A lone tyrosine sits among the valines, serines and glutamates of a stretch of beta sheet on the chaperone NapD from Coriobacteriia. This sheet and its neighboring loops form the site for a helical minibinder of 67 residues.

The target sequence, which may be one domain of the protein: MSDENLSMNDEPVVISSLVVETVSGKTAAVAADLAAREGVEVHETQGHKLVVTIEAATTGASHAVASGFAAVPGVTGVNLVYCNFEDEFAGR

The starting binder: SNLVEMFISYFEQGNGKGALQVLRRMSEEEIEEAIETYREKFRSGKVSRRKLLKFERFVGALVALLS

The predicted pose of the binder on its target:
């Protein structure tokens, strides 16, 4: 079963994104911790910041996963970014 | 545009550092073009809805990271 199949065999999917900030020297350890979590993908981008996506069945489940990130040793910021790019530029 | 193609390529490779480097050079109009290009890929069946959502969330997160 492909991870890209969002239909009949899986619950509805919500994909959220975040910027996670870390203490210098702990970025890789934080990335490894978060990447091991269900539904979580991590992208190292620059400095002490990670771009993180969370795949969850609902927005509430996504927020619950994100709420656990602040307790990870080395995390200094968790900034939920949920952006419909057209709506952001259009002003809604 | 060349930057739009490069950005999408880095995203598809899973290369967040490369994607960020290209994004720093992109205008607002080029960012919008990248989103629309990926939406057209979805509408033509070349990428799944899940992949489109991941792309849009990735772009939003990178823009937020730079702000």
């Amino acid at each position: 079963m492909s991870d890209e199949n969002l239909s009949m065999n899986d619950e509805p999917v919500v994909i959220s994104s975040l910027v996670v900030e870390t203490v210098s020297g702990k970025t890789a350890a934080v990335a490894a911790d978060l990447a091991a979590r269900e539904g979580v993908e991590v992208h190292e981008t620059q400095g002490h910041k990670l771009v993180v996506t969370i795949e969850a069945a609902t927005t509430g489940a996504s927020h619950a996963v994100a709420s656990g990130f602040a307790a990870v040793p080395g995390v200094t910021g968790v900034n939920l970014v949920y952006c419909n790019f057209e709506d952001e530029f259009a002003g809604r | 545009s060349n930057l739009v193609e490069m950005f999408i390529s880095y995203f598809e490779q899973g290369n967040g550092k490369g994607a960020l480097q290209v994004l720093r050079r992109m205008s607002e109009e080029e960012i919008e073009e990248a989103i629309e290009t990926y939406r057209e890929k979805f509408r033509s069946g070349k990428v799944s809805r899940r992949k489109l959502l991941k792309f849009e969330r990735f772009v939003g997160a990178l823009v937020a990271l730079l702000s």

Every structure here, like every gain, loss or tie, is a computational estimate rather than a measurement. The binder lays helix 4 across the sheet, while helix 2 meets target Glu44, Thr45 and Gln46. Each candidate carries replacements in the best binder so far, called the parent sequence.

The first candidate changes Arg50 to Phe, Ala61 to Leu and Val63 to Lys, all in helix 4. Arg50 forms a salt bridge with target Glu55, Ala61 rests on target Val51, and Val63 grazes target Phe85. If the binder takes these on, its engagement is predicted to be severely impaired. No reliable bound arrangement emerges, so crowding at 61 and a lost charge pair are only possible explanations.

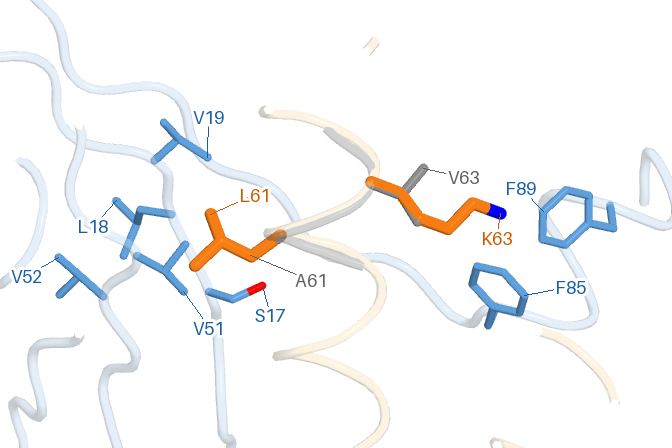
Ala61 to Leu and Val63 to Lys are laid onto the parent's pose near target Val51 and Phe85, with old side chains gray, new ones orange and target residues blue. Dashes in these pictures mark polar contacts in a single prediction; the description keeps to bonds found in a majority of the models.

Next come Leu20 to Phe and Arg57 to Ala. Leu20, in helix 2, touches target Thr45 and Gln46; Arg57, in helix 4, contacts target Ile15, Ser17 and Tyr82. In the model, the pair renders the binder about as sticky as before, and neither is kept. The binder shifts, gaining contacts with target Tyr82 and Asn84 while helix 2 loses several, so the effects may cancel.

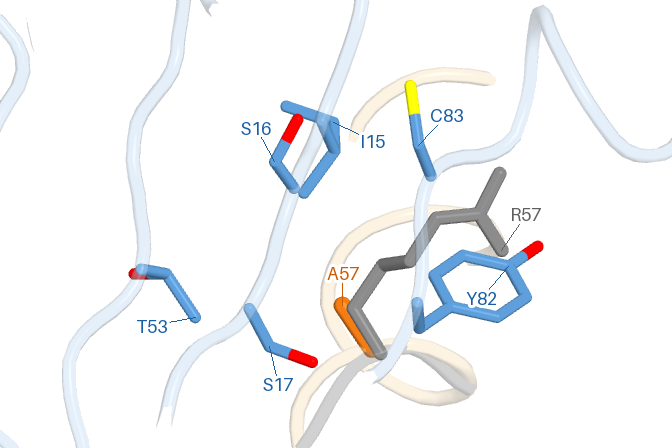
Arg57 to Ala is shown beside target Ile15, Ser17 and Tyr82.

Another candidate combines Ile31 to Val, Ser48 to Thr and Phe58 to Glu. Only Phe58, in helix 4, has steady partners, target His43 and Val51. In this variant, the binder's predicted hold is weaker. Glu58 keeps His43 but loses Val51, and helix 2 sheds contacts. A carboxylate is probably a poor cover for a nonpolar patch.

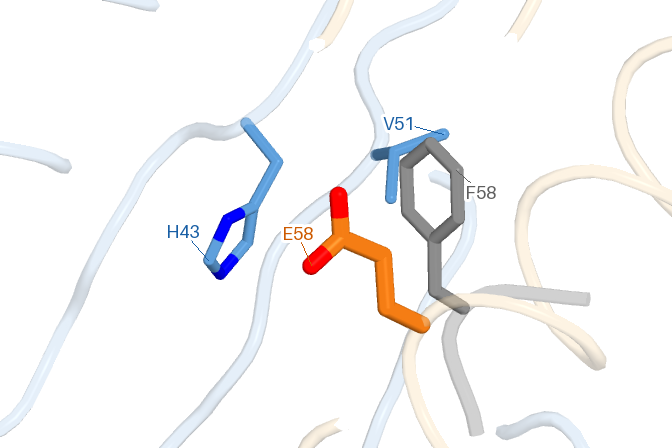
Phe58 to Glu is shown with target His43 and Val51.

Arg57 to Ala now appears with Gly60 to Ala. Arg57 hydrogen-bonds to the backbone of target Ile15, while Gly60, a turn along the helix, only brushes target Val81 and Cys83. As I read the prediction, this is a gain for binding, and the candidate becomes the parent sequence. Ala57 gives up Ile15 but keeps its backbone hydrogen bond to target Ser17. Both alanines lie against target Tyr82, binder Glu56 gains a hydrogen bond to that tyrosine, and binder Leu53 reaches target Asn84. Small, helix-favoring residues plausibly let the helix settle closer, though neither replacement is tested alone.

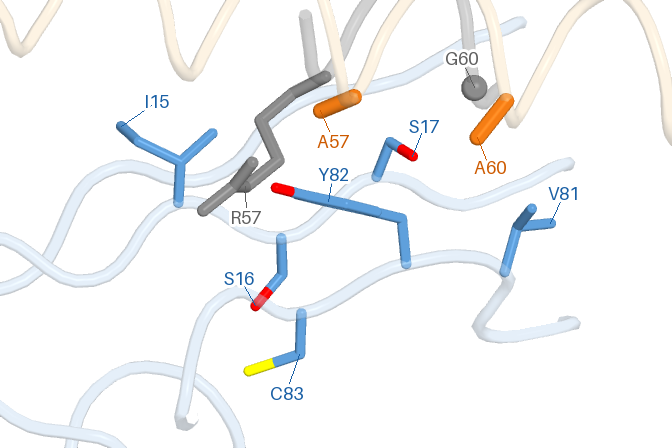
Arg57 to Ala and Gly60 to Ala appear near target Ser17, Val81 and Tyr82.

On this parent, Glu56 to Val and Ala61 to Gln alter the partners of target Tyr82 and Val51, respectively. If the binder adopts both, its engagement is expected to suffer greatly. The complex cannot be modelled with confidence. Valine cannot supply the side-chain hydrogen bond, and glutamine may be too large for position 61.

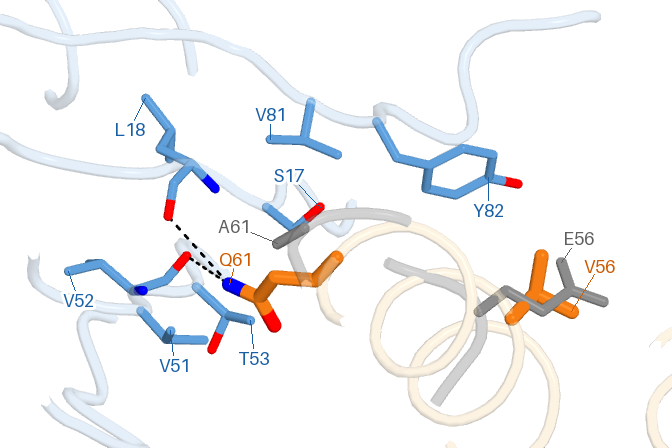
Ala61 to Gln and Glu56 to Val are shown with target Val51 and Tyr82.

Consider Arg24 to Gln, Arg50 to Lys and Leu62 to Pro. Arg24 skims target Gln46, Arg50 pairs with target Glu55, and Leu62 lightly touches target Thr45 and Val51. Together they render the modelled binder far less sticky. Lys50 preserves the salt bridge, so suspicion falls on Pro62, which makes no lasting contact and lacks the amide hydrogen that a mid-helix position needs.

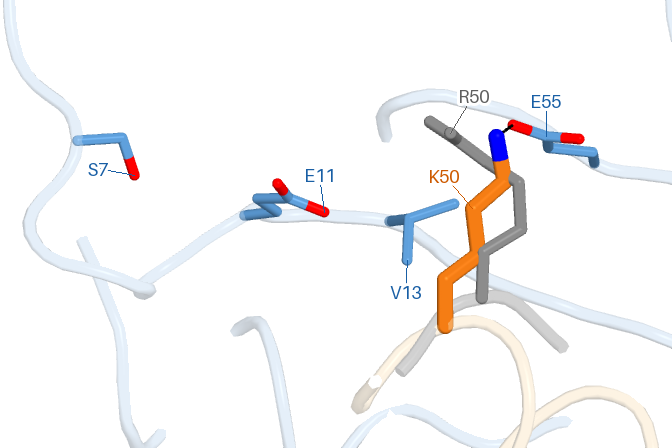
Arg50 to Lys appears near target Glu11, Val13 and Glu55.

The next replacements are Lys54 to Glu and Glu56 to Thr, both in helix 4. Lys54 bridges to target Glu41 and Glu55, and Glu56 hydrogen-bonds to target Tyr82. In this variant, the computed hold is weaker. Glu54 places a negative charge beside both target glutamates, while Thr56 touches the tyrosine without bonding to it. Either could account for the decline.

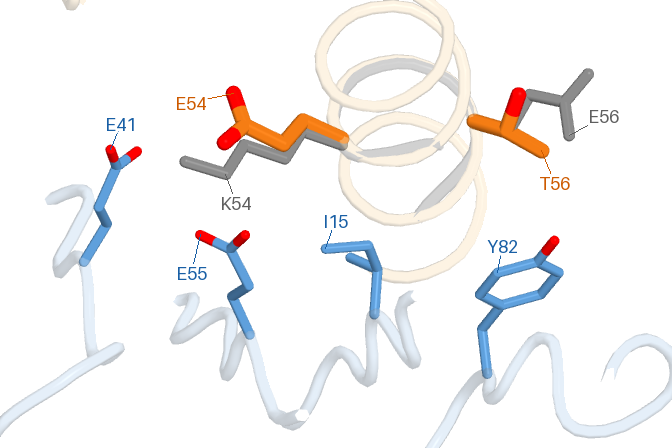
Lys54 to Glu and Glu56 to Thr are shown with target Glu41, Glu55 and Tyr82.

Now take Arg24 to Glu, Glu56 to Asp and Ala60 to Ile. Arg24 is just within reach of target Gln46, and the other two contact target Tyr82. The way I see it, this is a predicted loss for binding. Ile60 adds contact with target Val81, but Asp56 lacks the hydrogen bond to Tyr82, perhaps because it is one carbon shorter than glutamate.

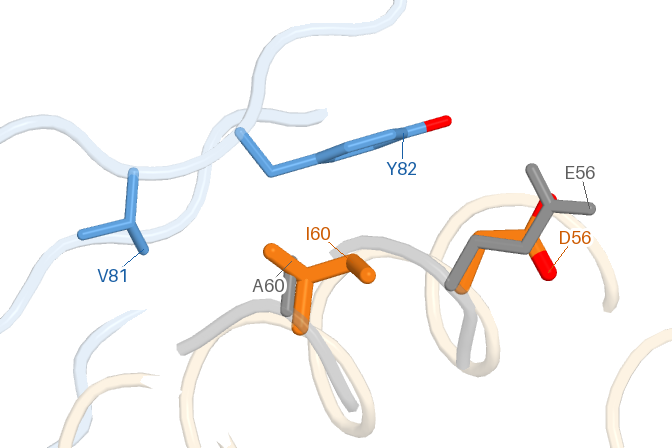
Ala60 to Ile and Glu56 to Asp appear beside target Val81 and Tyr82.

In helix 2, Lys17 to Glu is paired with Leu20 to Asp. Lys17 lies against target Glu44, and Leu20 against target Thr45 and Gln46. If the binder takes on both acids, the model expects impaired engagement. Each retains only glancing contact, as might follow from repulsion by Glu44 and the loss of leucine's nonpolar surface.

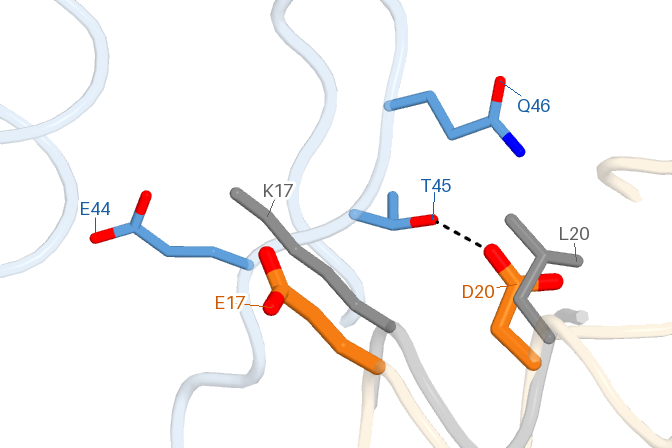
Leu20 to Asp and Lys17 to Glu are shown with target Glu44, Thr45 and Gln46.

The following candidate carries Lys17 to His, Leu20 to Phe and Lys46 to Glu. The first two again face target residues 44 to 46, while binder Lys46 sits in a loop without a steady partner. These replacements render the binder far stickier in the prediction, and all three enter the parent sequence. His17 hydrogen-bonds to target Glu44, and Phe20 spreads over target Glu44 and Gln46. A hydrogen bond beside a broad ring plausibly suits this polar stretch, although Phe20 also appears in the earlier tie and cannot claim the credit alone.

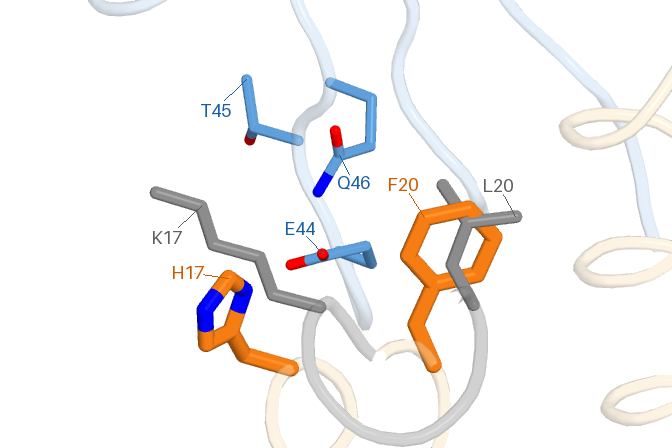
Lys17 to His and Leu20 to Phe are shown with target Glu44, Thr45 and Gln46.

Phe20 to Arg then comes with Arg49 to Tyr and Leu62 to Thr. Phe20 covers target Glu44 and Gln46, Arg49 grazes target Glu11, Val13 and Asn84, and Leu62 now meets target Glu44 and Val51. In this variant, the predicted hold is much weaker. Arg20 forms a salt bridge to Glu44 and a hydrogen bond to Gln46, but Thr62 loses touch with the target. New polar bonds apparently fail to repay the lost packing.

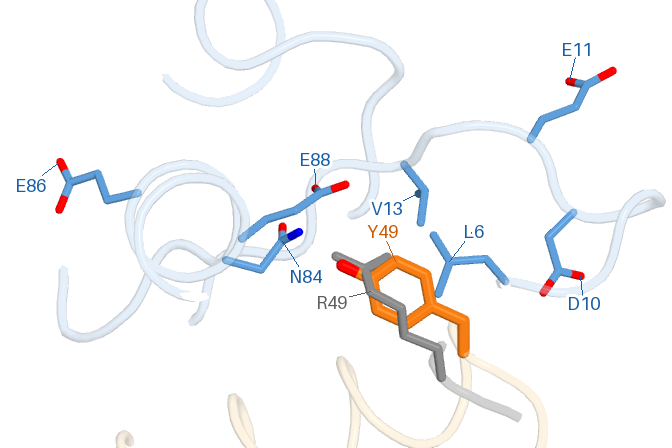
Arg49 to Tyr appears near target Glu11, Val13 and Asn84.

Glu12 to Asp in helix 1 and Glu32 to Arg in helix 3 change residues with no lasting target contact. I read the computed result as a non-event for binding, and the parent sequence stays. Neither new side chain engages the target, which probably explains the tie.

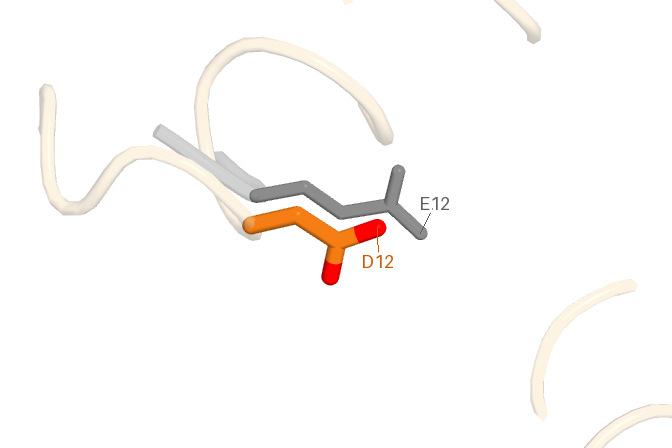
Glu12 to Asp is shown with no target residue close enough to draw.

Next are His17 to Arg, Glu30 to Thr and Ala57 to Pro. His17 bonds to target Glu44, Glu30 has no steady partner, and Ala57 meets target Ser17 and Tyr82. If the binder accepts all three, its engagement is predicted to fall sharply. Pro57 touches more of the target, adding Ile15 and Asn84, but may strain helix 4, and Arg17 loses the hydrogen bond.

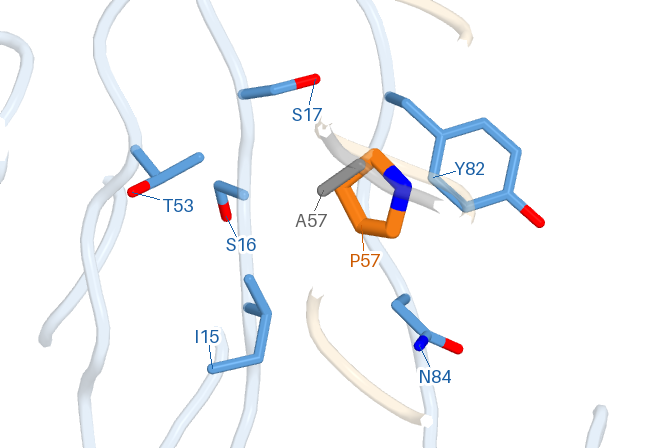
Ala57 to Pro appears among target Ile15, Ser17, Tyr82 and Asn84.

Another candidate joins Ala57 to Gln, against target Tyr82, with Ser67 to Gln at the binder's free end. The pair renders the modelled binder much less sticky. Gln57 makes new hydrogen bonds to target Ser17 and Asn84, yet binder Glu56 and Ala60 both lose Tyr82. The longer side chain seems to gain its contacts at its neighbors' expense.

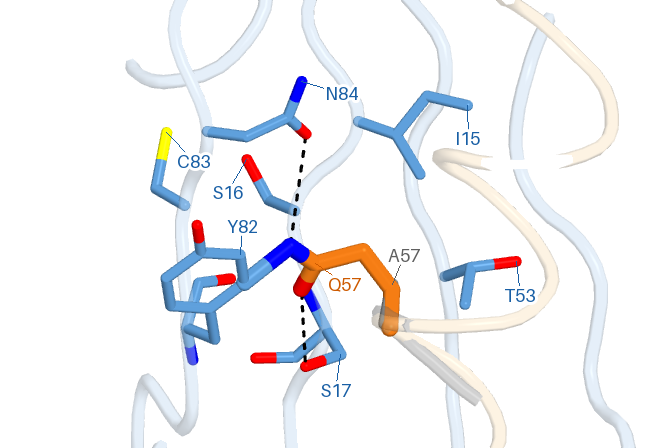
Ala57 to Gln is shown with target Ser17, Tyr82 and Asn84.

Ala57 to Trp and Ala64 to Leu replace helix 4 residues resting on target Tyr82 and Val81, respectively. In this variant, the expected hold is far weaker. There is no trustworthy placement to inspect, but the added bulk may keep the helix off the sheet.

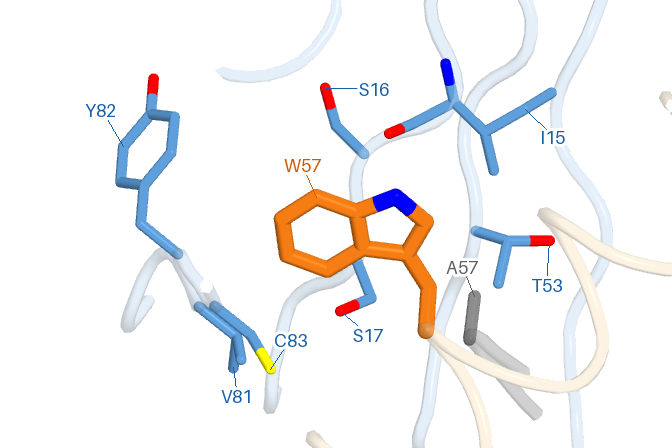
Ala57 to Trp appears near target Ile15, Ser17 and Tyr82.

Now come Arg49 to Lys, Ala57 to Arg and Ala64 to Glu. Arg49 skims the target's loops, while the alanines sit on target Tyr82 and Val81. To my eye, the prediction is a loss for binding. Arg57 regains target Ile15 and Glu64 reaches target Val19, but the binder shifts, parting its Glu56 from Tyr82 and its Leu53 from target Asn84. This again suggests that a long residue at 57 disturbs the surrounding fit.

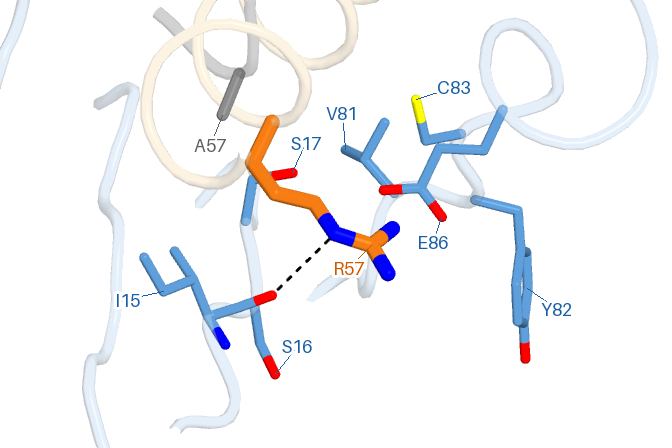
Ala57 to Arg is shown with target Ile15, Tyr82 and Cys83.

Leu23 to Phe and Arg24 to Val in helix 2 accompany Ile35 to Val in helix 3. None steadily touches the target in the parent. If the binder takes them on, its engagement is predicted to be enhanced, and this becomes the parent sequence. The new residues make no steady target contact either; elsewhere, binder Phe58 gains contact with target Val51 as binder Ala61 eases away from it. The contacts do not explain the gain, though altered packing within the binder might.

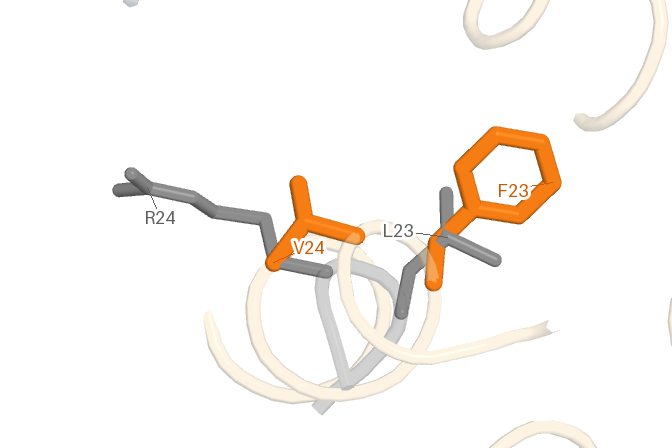
Leu23 to Phe and Arg24 to Val are shown with no target residue close enough to draw.

Phe58 to Tyr, Ala61 to Tyr and Leu62 to Met all surround target Val51. Phe58 and Leu62 press on it, Phe58 also meets target His43, and Ala61 hovers just over the sheet. The trio renders the binder far less sticky by computation, and no dependable complex results. As with leucine and glutamine, tyrosine may overfill position 61, although none of them is tested alone.

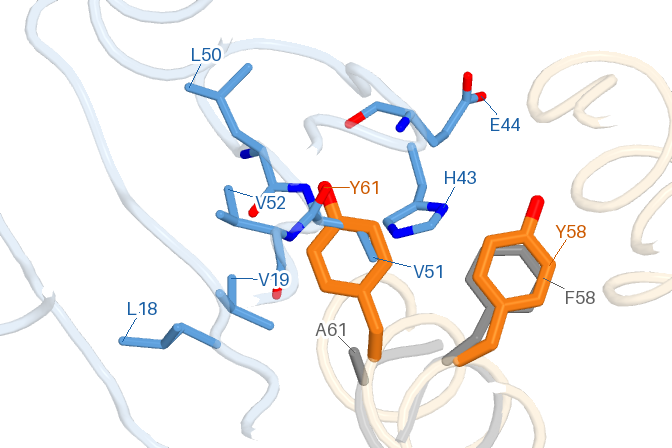
Ala61 to Tyr and Phe58 to Tyr are laid onto the parent's pose near target Val19, His43 and Val51.

The best design overall carries Lys17 to His, Leu20 to Phe, Leu23 to Phe, Arg24 to Val, Ile35 to Val, Lys46 to Glu, Arg57 to Ala and Gly60 to Ala. It is predicted to bind far better than the start, with a confidently modelled interface.

Its sequence: SNLVEMFISYFEQGNGHGAFQVFVRMSEEEIEEAVETYREKFRSGEVSRRKLLKFEAFVAALVALLS

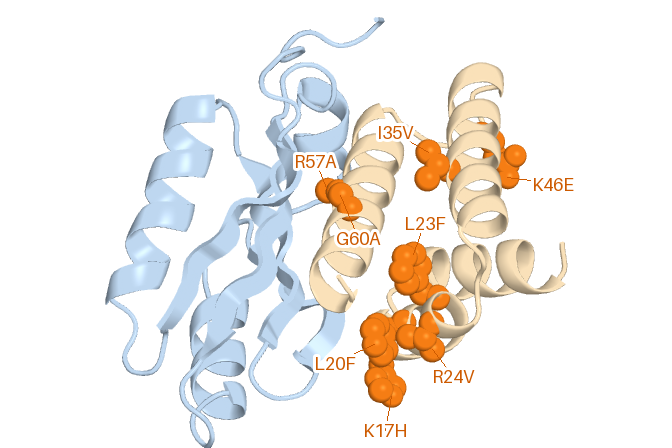
The whole final complex shows the target in pale blue and the binder in pale orange, with side chains that differ from the start as orange spheres.

Against this target, the predictions favor a helix that lies close to the sheet, with alanines at binder positions 57, 60, 61 and 64, and a glutamate at 56 to hydrogen-bond with target Tyr82. Larger nonpolar residues flank them: binder Leu53 meets target Ile15 and Asn84, while binder Phe58, Leu62 and Leu65 gather around target Val51. Positive side chains at binder positions 49, 50 and 54 pair with target Asp87, Glu55 and Glu41, respectively. On helix 2, the favored combination is histidine at 17 and phenylalanine at 20, facing target Glu44 and Gln46.

Because the replacements come in groups, the warnings for single positions are inferences. The predictions disfavor bulk at binder positions 57 and 61, proline within helix 4, acids at 17, 20, 54 and 58, and replacements that give up the hydrogen bond to target Tyr82 or the nonpolar cover over target Val51, even when they add contacts elsewhere.